The target is a cadherin domain of human protocadherin gamma-A11.

Target sequence: QEDEVEIKVSEHAIPGARFALPNARDPDVGVNSLQSYQLSPNNYFSLQLRGRTDGAKNPELVLEGSLDREKEAAHLLLLTALDGGDPIRKGAVPIRVVVLDVNDHIPMF

Starting nanobody, numbered sequentially along the chain: EVQLVESGGGLVQAGGSLRLSCVASGIENSLDSGAWYRQPPGNERDWVATIFDERKNPADSVKGRFTVSRDNAKNTLYLQMNSLEPEDTATYYCWDPKSWIWGQGTLVTVSS

None of these binders has been made or tested, so all structures and binding effects are computed predictions.

Problem: Is the N57D, K98Y variant predicted to bind more strongly than the starting design?

Solution: Yes, it appears to, and it becomes the running best. In CDR2, D57 stays against target L76 and turns a hydrogen bond with target R96 into a salt bridge. In CDR3, Y98 trades a backbone hydrogen bond to target K90 for packing against K90 and A92. Either replacement could be responsible.

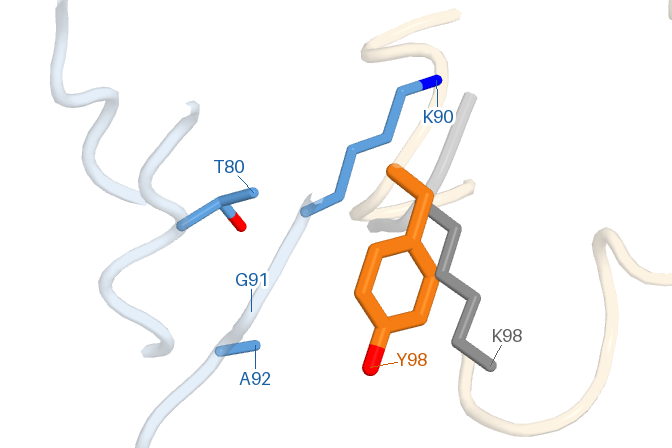
K98Y near target K90 and A92, with the old side chain gray, the new one orange and target residues blue. Each close-up shows one of several predicted models, with close polar atoms joined by dashes; the text follows the consensus of the predictions, so the two can differ.

Problem: Do F52D and Y98W together do anything to binding?

Solution: Yes, they greatly weaken predicted binding and are discarded. F52 in CDR2 had covered target L78, A92 and P94, while Y98 lay against target K90 and A92. The variant cannot be placed reliably, so its contacts are unknown, though a charged aspartate seems ill suited to that nonpolar patch.

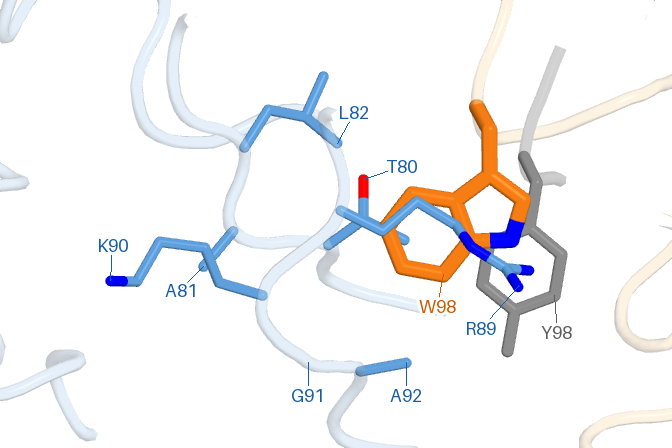
Y98W near target T80, K90 and A92.

Problem: Which bin does P97N belong in: stronger binder, weaker binder or no change?

Solution: Stronger binder, by prediction, and it is carried forward. Like proline, N97 in CDR3 rests on target L78, but it hydrogen-bonds to target T80 through its side chain where proline used the backbone. A small amide plausibly suits this spot, where a leucine adjoins a hydroxyl group.

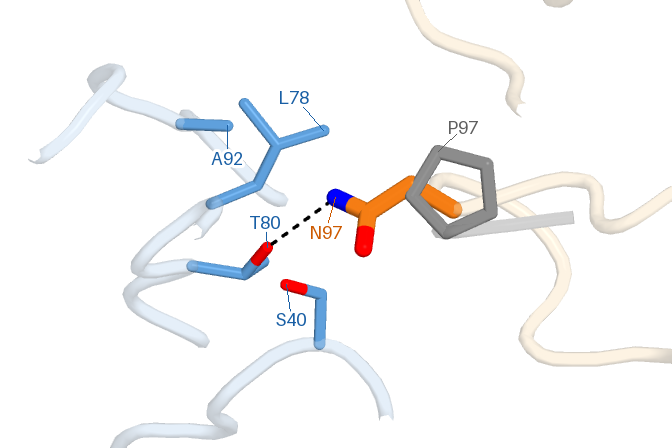
P97N near target L78 and T80.

Problem: Does the R55Y, Y98R variant at least match the running best?

Solution: No, it is predicted to fall far short. Y55 in CDR2 still touches target E4 and P94 but cannot form arginine's salt bridge to E4. R98 keeps a backbone hydrogen bond to target K90, loses the packing there and puts a positive charge near that lysine. Both replacements may contribute.

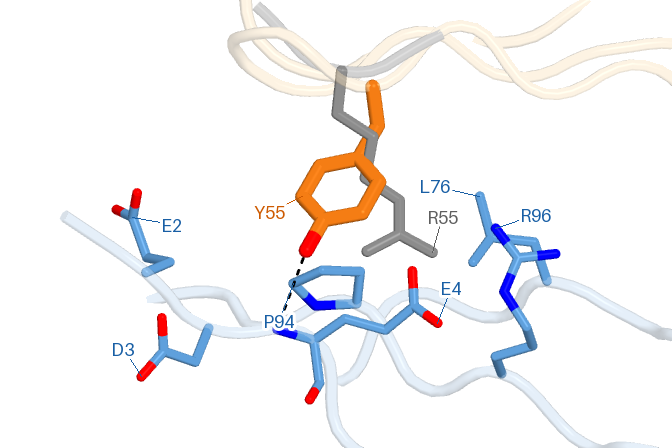
R55Y near target E4 and P94.

Problem: In the model, do F52R and Y98F tighten or loosen the complex?

Solution: They loosen it greatly and are dropped. R52 gains a salt bridge to target D3 and a hydrogen bond to the backbone of target A92, but of its former packing partners only P94 remains. F98 stops packing against target K90. The new polar bonds apparently fail to repay the lost nonpolar contact.

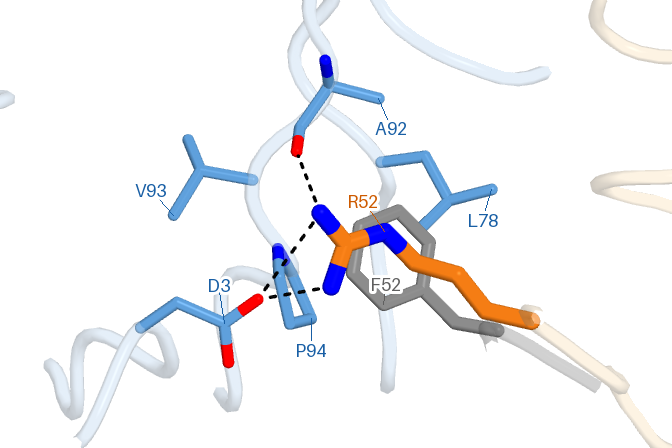
F52R near target D3, L78, A92 and P94.

Problem: Is the D57E, N97A variant predicted to bind more strongly?

Solution: No, it appears to bind far more weakly. The longer E57 reaches target R96 for a salt bridge, which D57 no longer makes in the running best. A97, however, leaves target L78 and holds target T80 only through the backbone. Losing the asparagine is a plausible cause, although the pair leaves this unproven.

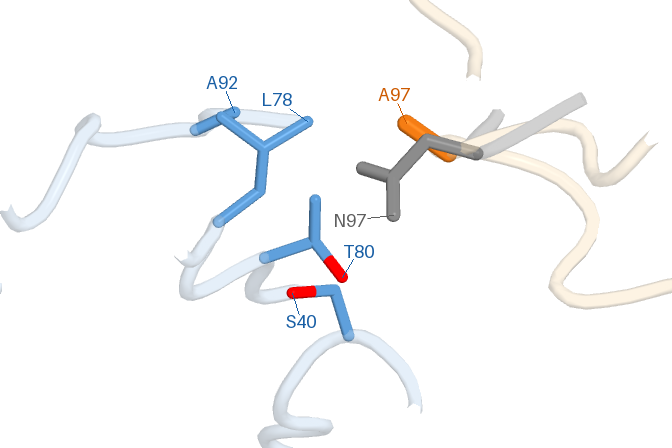
N97A near target L78 and T80.

Problem: Do F52W and Y98Q have any effect on binding?

Solution: Yes, they weaken it in the model, and neither is kept. W52 covers target L78, A92 and P94 just as phenylalanine does. Q98 retains the backbone hydrogen bond to target K90 but loses the packing. That loss or a poorer fit of the bulkier tryptophan might explain the result.

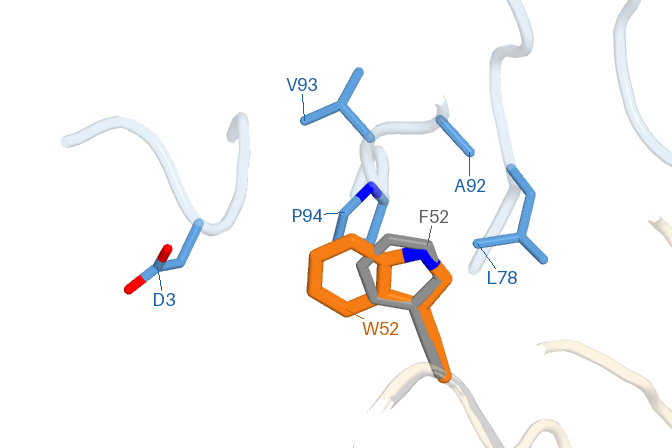
F52W near target L78, A92 and P94.

Problem: Is S99P best sorted as stronger, weaker or unchanged?

Solution: Unchanged, by prediction, so S99 stays. Neither residue at this CDR3 position makes lasting contact with the target. Next door, binder Y98 gains contact with target L82 and loses its backbone bond to target K90, while binder W100 leaves target L39, with little net effect.

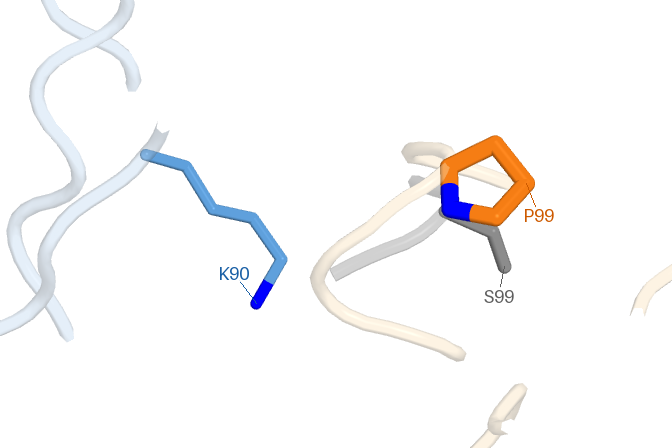
S99P near target K90.

Problem: Does the S33A, D57Y variant clear the bar set by the running best?

Solution: Yes, it is predicted to surpass it, and both replacements are kept. Position 33 in CDR1 only grazes target L78, before and after. Where D57 touched just target L76, Y57 spans E4, L76 and P94 and hydrogen-bonds to E4. Binder R55 gives up its salt bridge to E4 and moves against target D3. Tyrosine's broad ring and hydroxyl seem the likelier source of the gain, though neither replacement is tried alone.

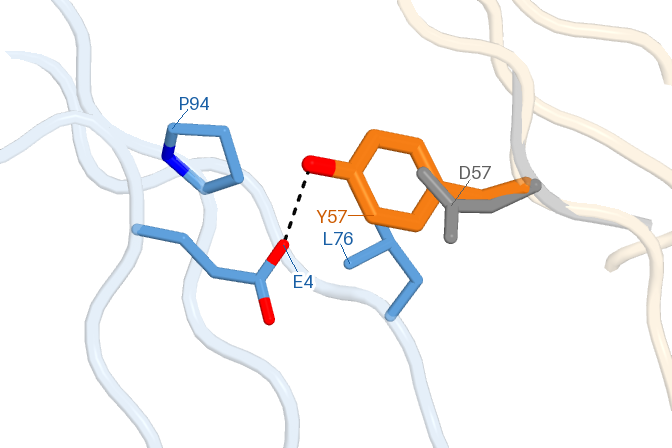
D57Y near target E4, L76 and P94.

Problem: Do T50V and Y98F tighten or loosen the modelled complex?

Solution: Neither, and the running best stands. V50 in CDR2 sits on target L76 and L78 like the similarly shaped threonine. F98 keeps tyrosine's contacts and adds target T80 and G91, while framework D46 loses its hydrogen bond to target N43. Neither lost hydroxyl seems essential, which points to F52R as the main liability in the earlier pairing with Y98F.

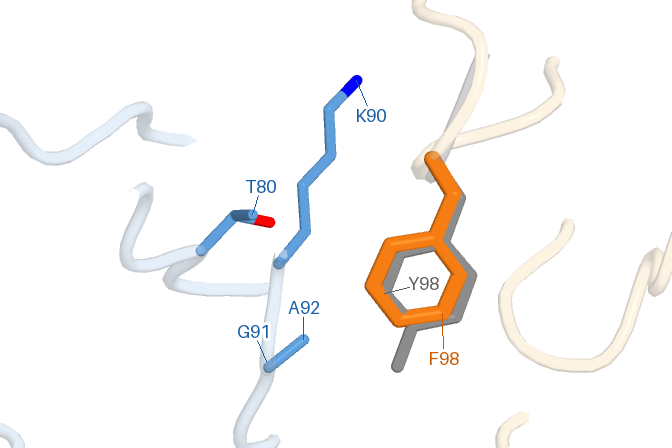
Y98F near target T80, K90, G91 and A92.

Problem: Is the W100N variant predicted to bind more strongly?

Solution: No, it appears comparable and is not adopted. W100 in CDR3 lies across target Q38, L39 and S40, whereas N100 reaches only Q38. Binder W95 picks up S40, and binder N97 gains a backbone hydrogen bond to Q38, so the neighbours may compensate for the missing ring.

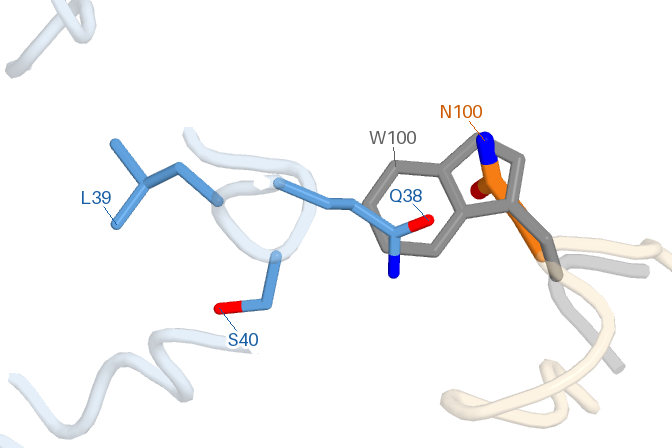
W100N near target Q38, L39 and S40.

Problem: Does combining R55Y with Y57D do anything to binding?

Solution: Yes, it sharply weakens predicted binding, and the pair is dropped. Y55 abandons target D3, takes over the packing on target E4, L76 and P94, and hydrogen-bonds to target R96. D57 keeps L76 and forms a salt bridge with R96, but the hydrogen bond to E4 is gone. Both variants carrying R55Y fare much worse, suggesting that a positive charge is useful beside these acidic target residues.

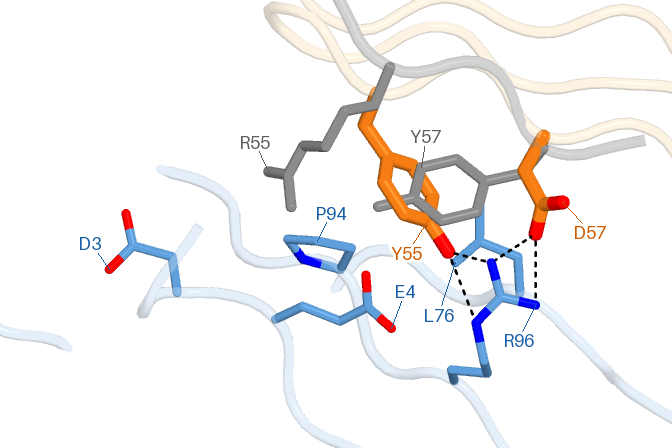
R55Y and Y57D near target D3, E4, L76, P94 and R96.

Problem: Where does N97S go: stronger binder, weaker binder or no change?

Solution: Weaker binder, according to the model, so N97 stays. Serine loses the hydrogen bond to target T80 and only brushes target L78. It is probably too short to serve both, and this single replacement shows that being polar is not enough here.

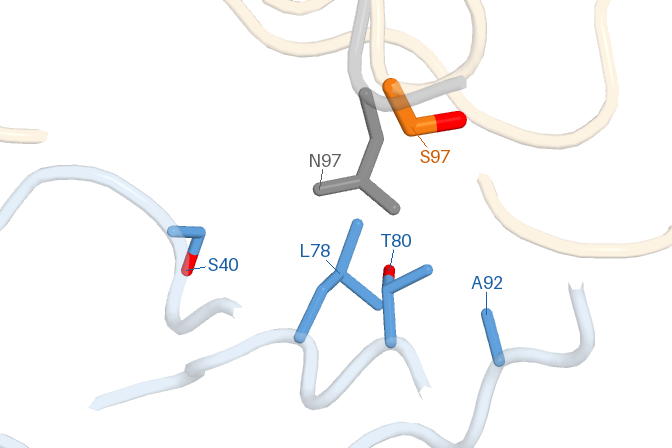
N97S near target L78 and T80.

Problem: Is the F52I, N97D variant at least as good as the running best?

Solution: No, it is predicted to fall short. I52 still touches target L78, A92 and P94, and D97 keeps both target L78 and the hydrogen bond to T80, although binder Y98 slips off A92. These contacts explain little. Losing a flat ring or placing a charge against leucine could each carry a cost.

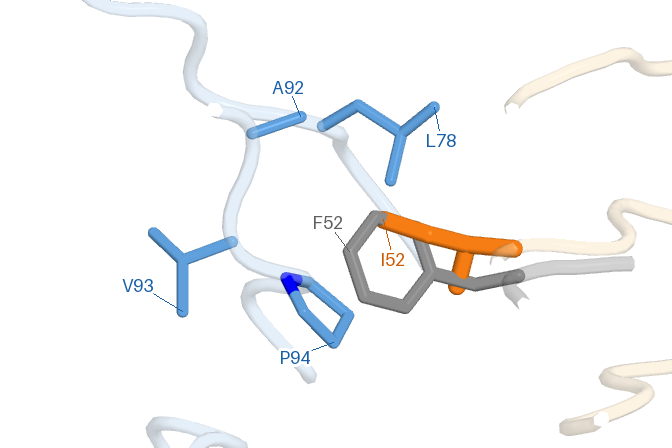
F52I near target L78, A92 and P94.

Problem: In the model, does Y98N tighten or loosen the complex?

Solution: Neither, so Y98 remains. N98 loses the packing against target K90 and A92 but preserves the backbone hydrogen bond to K90. The ring therefore seems dispensable here, which shifts suspicion toward the partner replacements in the weaker variants that altered position 98.

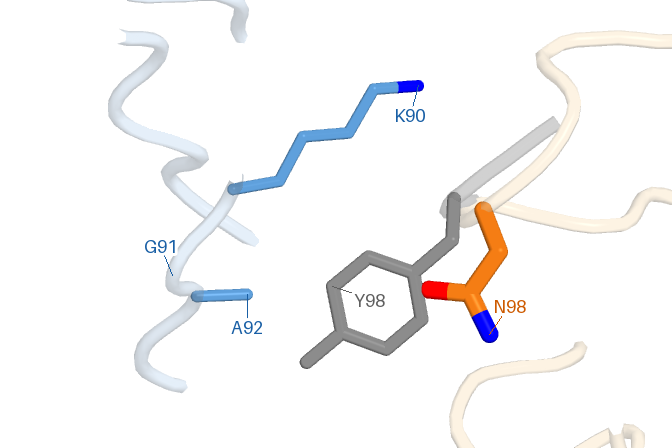
Y98N near target K90 and A92.

Problem: Is the N97Y, W100L variant predicted to bind more strongly?

Solution: No, it appears to bind far more weakly and is discarded. Y97 packs against target S40 and L78 but loses the hydrogen bond to T80. L100 retains only target Q38. Since W100N shrinks that contact similarly at little cost, the large ring at 97 is the likelier culprit.

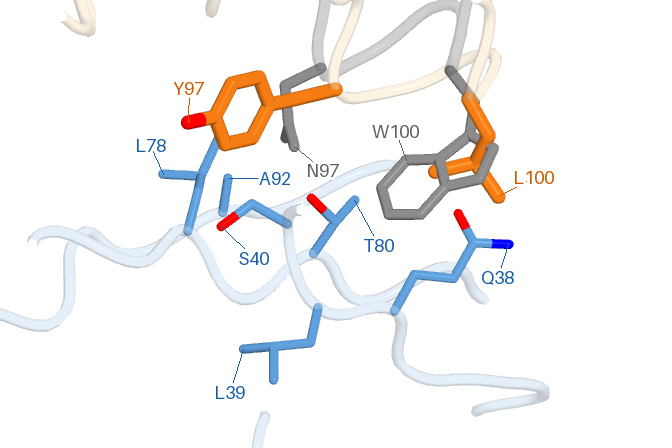
N97Y and W100L near target Q38, L39, S40, L78 and T80.

The best design overall carries S33A, N57Y, P97N and K98Y. It has a confidently modelled interface and is predicted to bind far better than the starting design.

Final sequence: EVQLVESGGGLVQAGGSLRLSCVASGIENSLDAGAWYRQPPGNERDWVATIFDERKYPADSVKGRFTVSRDNAKNTLYLQMNSLEPEDTATYYCWDNYSWIWGQGTLVTVSS

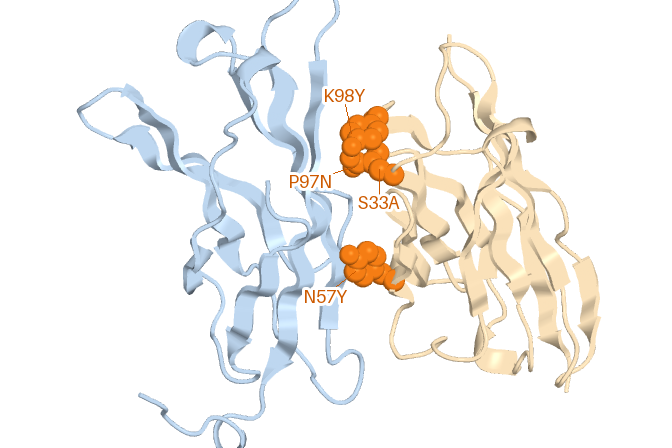
The final complex, with the target pale blue, the binder pale orange and the side chains that differ from the start as orange spheres.

The predictions favor a binder that covers the target's nonpolar strand surface at L76, L78, A92 and P94 and hydrogen-bonds around its edges. On the binder, that means phenylalanine at 52, tyrosine at 57 reaching target E4, and arginine at 55 beside target D3. The clearest preference is for asparagine at 97, which touches target L78 while bonding to T80.

Binder positions 50, 98, 99 and 100 tolerate at least some change. The framework also holds the target, with binder Y37 and W102 on target P41, binder residues 44 to 46 at N43, binder W47 on L76 and binder D60 at E72, though these positions are never varied.

The predictions argue against shortening the side chain at 97 and, less directly, against a large ring there, a charge at 52 or tyrosine in place of R55. They also caution against trading packing for a salt bridge, since several variants gain one and still fare much worse.